Engineer: The target is an Idiomarina ImmA/IrrE family metallo-endopeptidase: MTATAFKSTAFSVQQLENVRSANDFLEKCTGKPVADLELPINVDALVKSIAGVRFSNELDFENLTKSGFVKVERDDFGQVHSIHIWVNPTEPPVRQRFTLAHELGHLVYDVYPHIDDSNYDEVITDSIVTLNRDETSTYRETRANRFAAQLLMPAVLIKQEIDRLRELLKKEERKITTEQLLELFSSKFDVSRDAMRYRLQNLGYLK

The starting minibinder is: SETERQILSLQEFYVFLQGELASVREAIAEVEAEMAAQGDPSTKLKNFWHHLKDQEEDLLYRLEFVKGYIAQYKAKLAAEQ

Co-folded model of the target and the binder:
Amino acid sequence: MTATAFKSTAFSVQQLENVRSANDFLEKCTGKPVADLELPINVDALVKSIAGVRFSNELDFENLTKSGFVKVERDDFGQVHSIHIWVNPTEPPVRQRFTLAHELGHLVYDVYPHIDDSNYDEVITDSIVTLNRDETSTYRETRANRFAAQLLMPAVLIKQEIDRLRELLKKEERKITTEQLLELFSSKFDVSRDAMRYRLQNLGYLK
Amino acid sequence: SETERQILSLQEFYVFLQGELASVREAIAEVEAEMAAQGDPSTKLKNFWHHLKDQEEDLLYRLEFVKGYIAQYKAKLAAEQ
Repeated sequence: MTATAFKSTAFSVQQLENVRSANDFLEKCTGKPVADLELPINVDALVKSIAGVRFSNELDFENLTKSGFVKVERDDFGQVHSIHIWVNPTEPPVRQRFTLAHELGHLVYDVYPHIDDSNYDEVITDSIVTLNRDETSTYRETRANRFAAQLLMPAVLIKQEIDRLRELLKKEERKITTEQLLELFSSKFDVSRDAMRYRLQNLGYLK
Repeated sequence: SETERQILSLQEFYVFLQGELASVREAIAEVEAEMAAQGDPSTKLKNFWHHLKDQEEDLLYRLEFVKGYIAQYKAKLAAEQ
């Protein structure tokens, strides 16, 4: 009953098997080395490449204050019918991209590995938009945020763009400020300046 | 009606976002006062100011989108009558 029954789902997200990182995910979904991917990362194409996942970004009146969710949908017999990923359409597009990448992190780390455990059928992401709120960063939320950053801003592609920029600036005898760097890279990777700043700091390119 | 309940939910969400914006703007004012008092503010304080400005921009964008949804659903309600 256990492994065989649950492995028999027709829509199976088998491409997630043995995915342990954002780099693994990118390579499995695209069939390309991460170093060969074009920017910005097309996260919509990534989610659409996963058989059995449906994505929506329509108003959800029960979840107006939430950023997104991952939900397992089961038939009357308990068999997985689909996995629903939703992002809140009231967020700016760049934030919706990050939320979608975040929910893919939940799919990879929380939902897929526990597909037989209905306690993992719903992962709902609260909106993190207040200074007076103690942000409760659980291990799972921190891991999903790291996955999203790695998915949207892969280290190897960051290095490639840094190297290209350095070569161009040397050739043109130009310098740029940190804020100009952030504007350029946030645009190229289609992420917020805040997300790019944290990523570059984490990778050691900024102080 | 369902459309009327949906409009109410969107209006309540709009008020929620206005409260978040007010909180962010109060924090921005406090940080700007501290930066002025320091004269040469630390990198940590400047980064926090940038973070708050990004939050403000996001909330302003969301308020405009939600206002658009409210107008859309009010028009839907009028057409149903």

Where do they meet?

Analyst: Binder helix 1 lies against target loop residues Phe61, Leu64 and Thr65. Helix 2 runs from the target's Arg193 and Asp194, past its Thr90 to Pro93 stretch, to its Leu59. All structures and binding outcomes here are computational estimates, not measurements.

Engineer: Binder Leu10 touches target Phe61 and Leu64. What does L10V do?

Analyst: It ranks about the same, so Leu10 stays. The shorter valine reaches only Phe61, suggesting its Leu64 contact is dispensable.

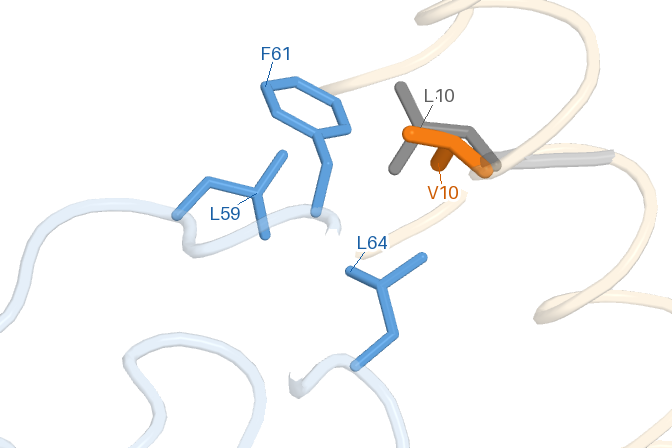
L10V beside target Leu59, Phe61 and Leu64, with the old side chain gray, the new orange and the target blue. In every panel, a dashed line is a polar contact in that particular model; the text goes by what most predictions agree on, which may be fewer bonds.

Engineer: Binder Arg62 hydrogen-bonds to target Thr90 and lies against Glu91 and Pro92. What about R62D?

Analyst: A large predicted loss. The binder adopts another pose, with Asp62 touching target Ala155 and forming a salt bridge to Arg199. A short acid near Glu91 probably disfavors the original placement.

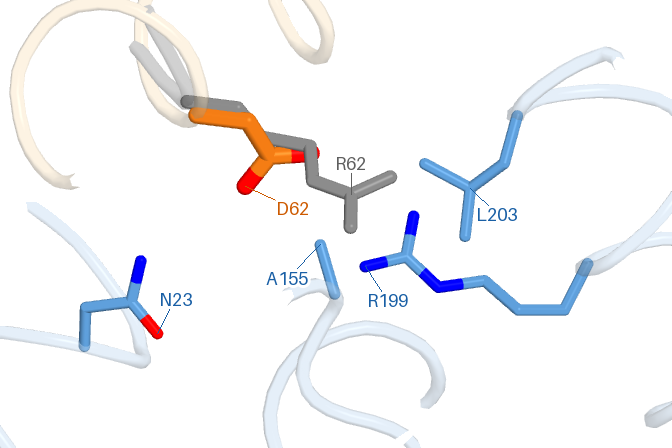
R62D near target Ala155 and Arg199, with the old binder laid onto the new pose.

Engineer: And F65S, where binder Phe65 grazes target Pro89 and Thr90?

Analyst: This mutant ranks better and becomes the best design so far. Ser65 settles against Thr90 and binder Leu10 gains target Leu59, although Arg62 loses its bond to the Thr90 backbone. A small side chain may let the loop fit more closely.

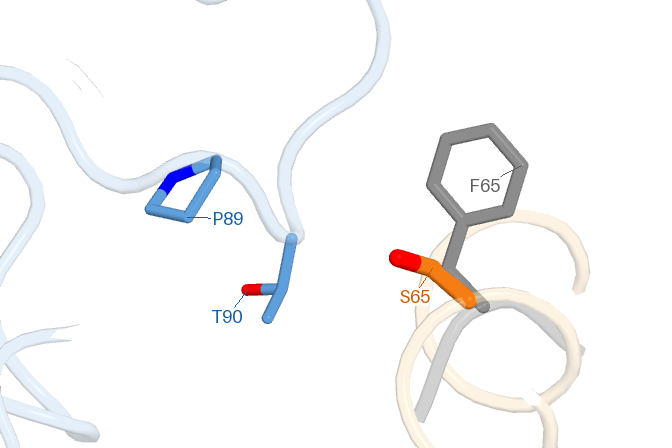
F65S beside target Pro89 and Thr90.

Engineer: Binder Arg62 now hydrogen-bonds to target Thr90, pairs with Glu91 and touches Ile128. How does R62F fare?

Analyst: It ranks worse. The ring contacts target Thr90 through Pro92, Arg95 and Ile128, and binder Ser65 gains a bond to the Thr90 backbone. Apparently that cannot replace polar bonding from position 62.

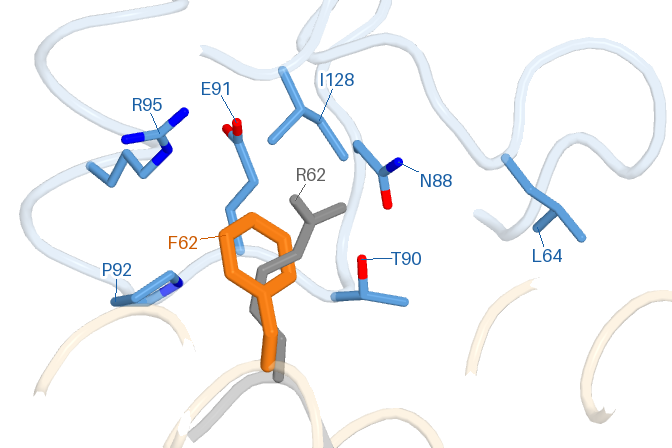
R62F among target Thr90, Glu91, Pro92, Arg95 and Ile128.

Engineer: Binder Tyr69 rests on target Leu59, Pro89 and Thr90. What happens with Y69L?

Analyst: The ranking holds, and tyrosine stays. Leucine keeps only Leu59, while binder Asn47 trades target Arg197 for a hydrogen bond to Gln201. The ring's wider reach seems inessential.

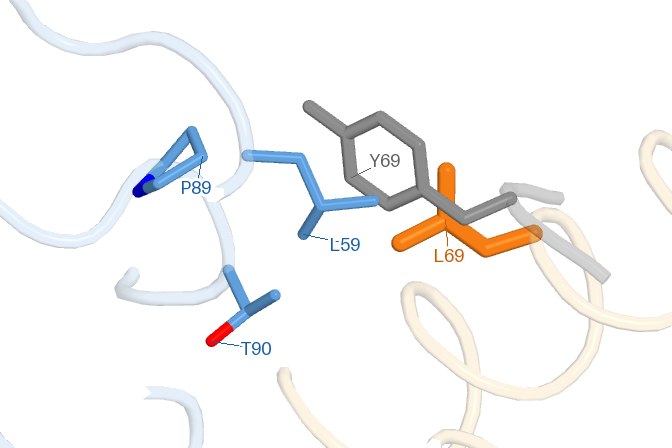
Y69L beside target Leu59, Pro89 and Thr90.

Engineer: Take F13H+N47E+Y69I. Besides those Tyr69 contacts, binder Phe13 covers target Leu64, Thr65 and Thr90, and binder Asn47 meets target Arg197.

Analyst: Together they bring a predicted loss. His13 bonds to the Leu64 backbone but leaves Thr90, Glu47 only skims the target, and Ile69 keeps just Leu59. Binder Arg62 also loses its Thr90 bond. Less contact around Thr90 may be responsible, but no single mutation can be blamed.

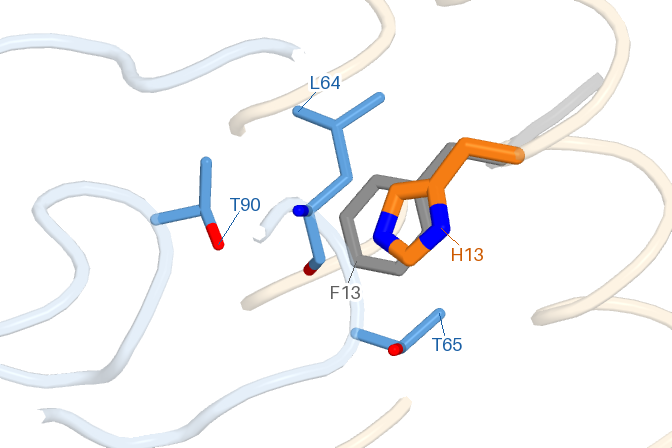
F13H beside target Leu64, Thr65 and Thr90.

Engineer: What of Q6H, where binder Gln6 leans on target Phe61?

Analyst: Essentially no change, and it is not kept. Histidine touches Phe61 too, so either side chain appears to serve.

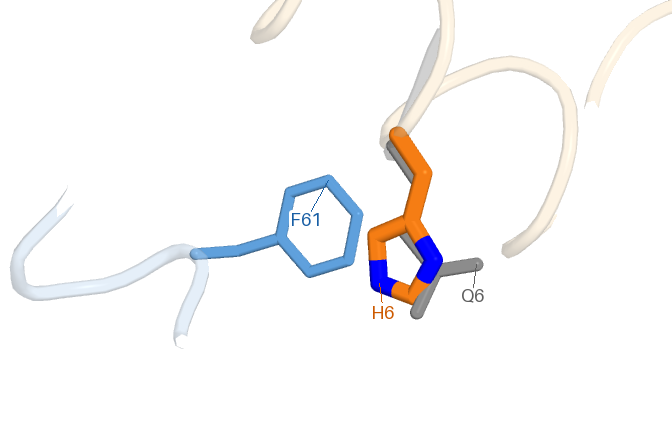
Q6H beside target Phe61.

Engineer: Binder Leu17, in helix 1, has no stable target contact. Does L17F matter?

Analyst: It ranks worse. Phenylalanine finds no lasting partner either, while binder Leu10 loses target Leu64 and binder His50 gains target Arg193. These contacts don't explain the loss.

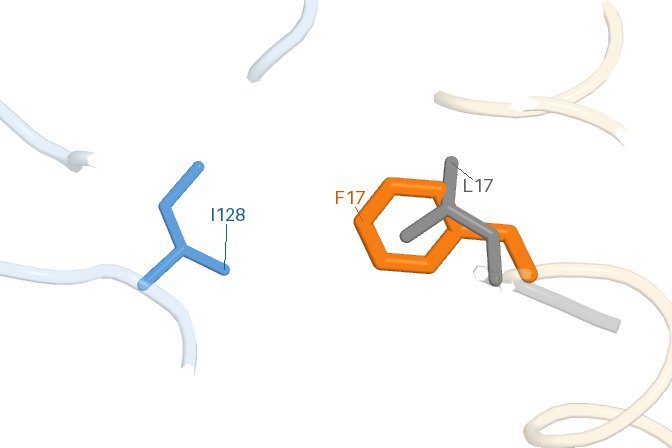
L17F with target Ile128.

Engineer: How about S9N+N47Y+F48L? Binder Ser9 brushes target Phe61 and Leu64, Asn47 touches target Arg197, and Phe48 grazes target Leu131.

Analyst: The mutant ranks level and is set aside. Asn9 remains marginal, Tyr47 keeps Arg197, and Leu48 has no consistent contact, so little seems gained or surrendered.

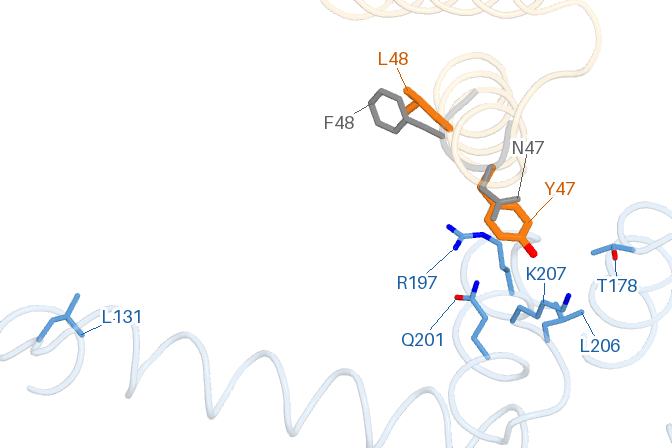
N47Y+F48L with target Leu131, Arg197 and Gln201.

Engineer: And V24Q, at a helix 1 valine without a regular target partner?

Analyst: No real difference, so valine remains. Glutamine finds no partner either, and binder Phe13 loses target Thr90 without evident cost.

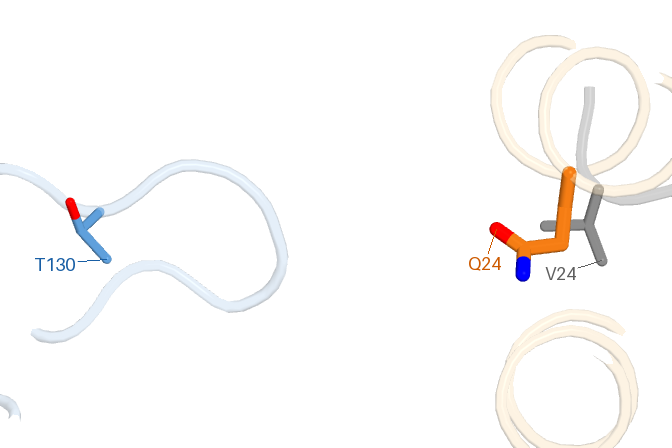
V24Q with target Thr130.

Engineer: What does R62Q do, given binder Arg62's hydrogen bond to target Thr90 and salt bridge to Glu91?

Analyst: It gives a predicted gain and joins F65S in the best design so far. Gln62 keeps the Thr90 bond and lies against both residues without the salt bridge. Considering aspartate and phenylalanine too, this position seems to need that hydrogen bond more than charge or bulk.

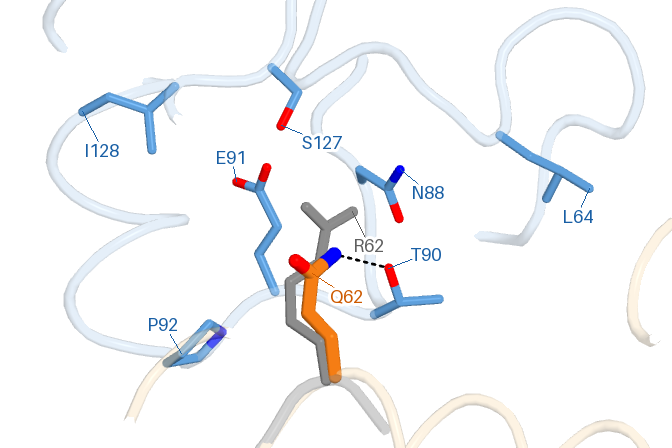
R62Q among target Thr90, Glu91 and Ile128.

Engineer: Consider S9A+E20Q+D54Q. Binder Ser9 skims target Phe61 and Leu64, Glu20 touches target Val129, and Asp54 sits near target Asp194.

Analyst: It ranks better, and all three carry forward. Gln54 fits against target Ser192 and Asp194, while Ala9 and Gln20 keep the old contacts. Binder Val24 gains target Val129, and binder Phe48 gains target Leu131 and Asn132. Relieving repulsion between the aspartates is a plausible cause, though no mutant isolates it.

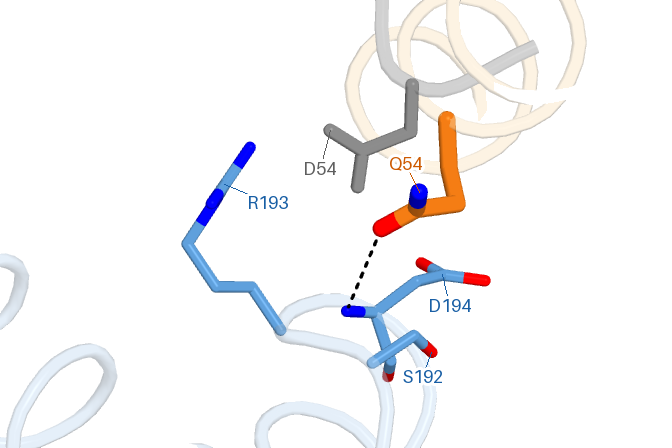
D54Q beside target Ser192, Arg193 and Asp194.

Engineer: Binder Glu34 forms a salt bridge with target Arg133. What follows from E34K?

Analyst: The ranking hardly moves, and Glu34 stays. Lysine makes no lasting contact. The bridge may be worth little because water competes for both charges.

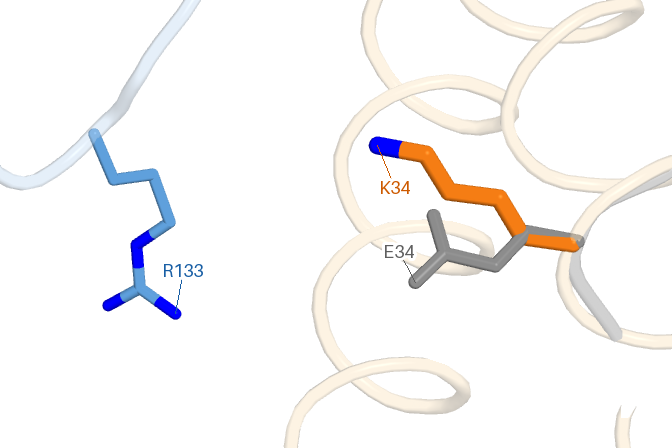
E34K with target Arg133.

Engineer: Binder Val66 sits against target Thr90. How does V66R compare?

Analyst: It ranks far worse. Arginine hydrogen-bonds to Thr90 and the target's Leu64 backbone, but binder Phe13 loses both residues and binder Phe16 loses target Thr65. The long, charged side chain probably disrupts packing that matters more than its new bonds.

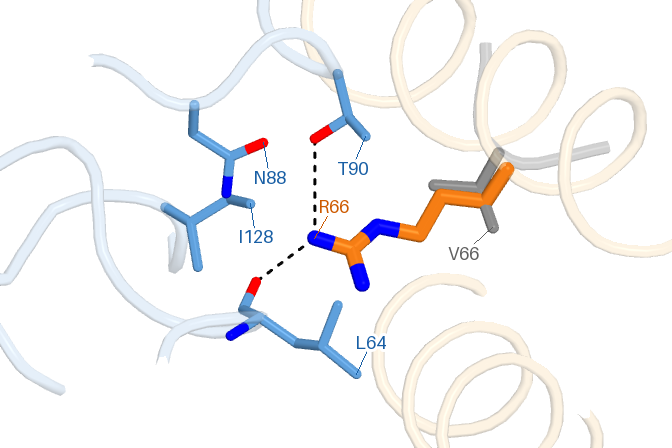
V66R among target Leu64, Asn88, Thr90 and Ile128.

Engineer: And F13D, where the binder's ring covers target Leu64, Thr65 and Thr90?

Analyst: The predicted loss is large. The mutant cannot be placed reliably, so its contacts are unknown. Aspartate likely removes nonpolar surface and puts a charge where burial is costly.

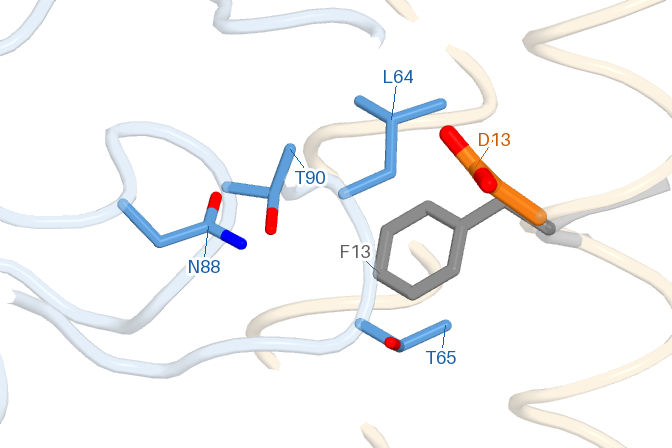
F13D laid onto the earlier design's pose, near target Leu64, Thr65 and Thr90.

Engineer: What about F13L+F48R+H50Y? Binder Phe13 has those same partners, Phe48 touches target Leu131 through Arg133, and His50 hydrogen-bonds to target Arg197.

Analyst: It ranks about even and is not adopted. Leu13 holds target Leu64 and Thr65, Arg48 disengages, and Tyr50 touches Arg197 without the bond. Position 13 may need hydrophobicity more than a ring, though the accompanying mutations blur that.

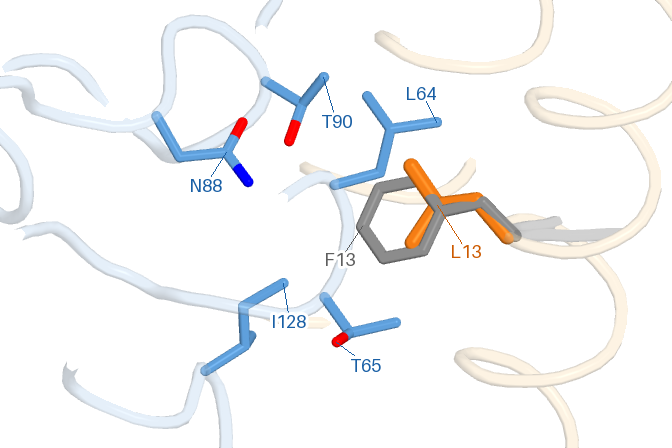
F13L beside target Leu64, Thr65 and Thr90.

Engineer: Binder Val31 only brushes target Arg133. What does V31D bring?

Analyst: No appreciable change, so valine stays. Asp31 forms no stable salt bridge. Binder Lys44 and Leu45 reach Arg133, and binder Ser23 meets target Leu131, without predicted benefit.

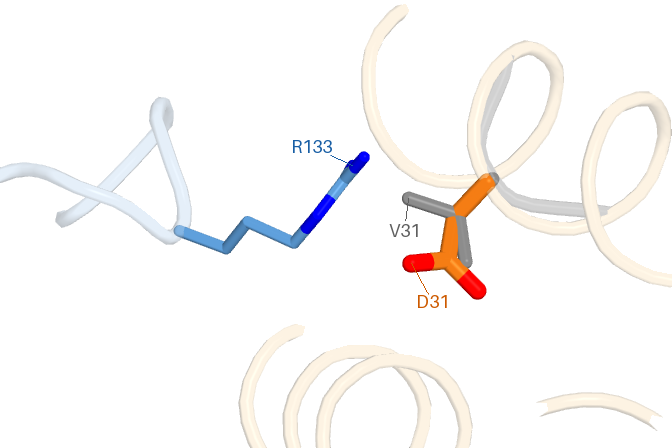
V31D with target Arg133.

Engineer: Which design comes out best overall?

Analyst: S9A+E20Q+D54Q+R62Q+F65S, which ranks far better than the start and has a confidently predicted interface: SETERQILALQEFYVFLQGQLASVREAIAEVEAEMAAQGDPSTKLKNFWHHLKQQEEDLLYQLESVKGYIAQYKAKLAAEQ

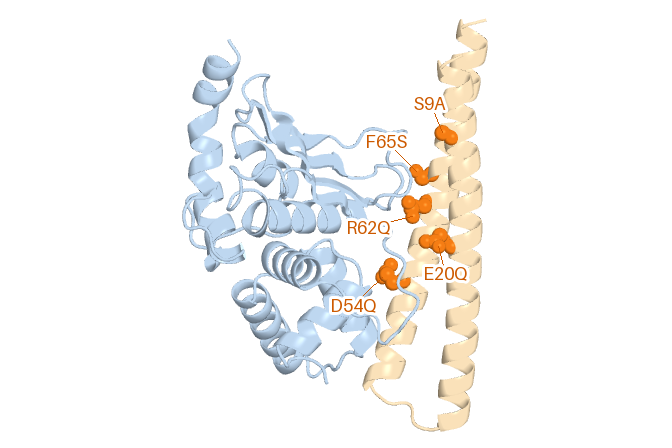
The final complex, target pale blue and binder pale orange, with side chains that differ from the start as orange spheres.

Engineer: What does this target want from a binder?

Analyst: The predictions favor hydrophobic cover for target Leu59, Phe61, Leu64 and Thr65, supplied by binder positions 10, 13, 16, 69 and 73, with a sizeable nonpolar residue at 13. Around target Thr90, they favor a small residue at binder position 65, a compact nonpolar one at 66 and a neutral hydrogen-bonding one at 62. Near target Asp194 they lean toward a neutral residue at 54, on evidence from a combined mutant, while binder His51 and Glu57 provide polar links to target Asp194 and Arg193.

They disfavor aspartate at binder positions 13 or 62, phenylalanine at 17 or 62, and arginine at 66. Changing charges near target Arg133 brings no predicted gain.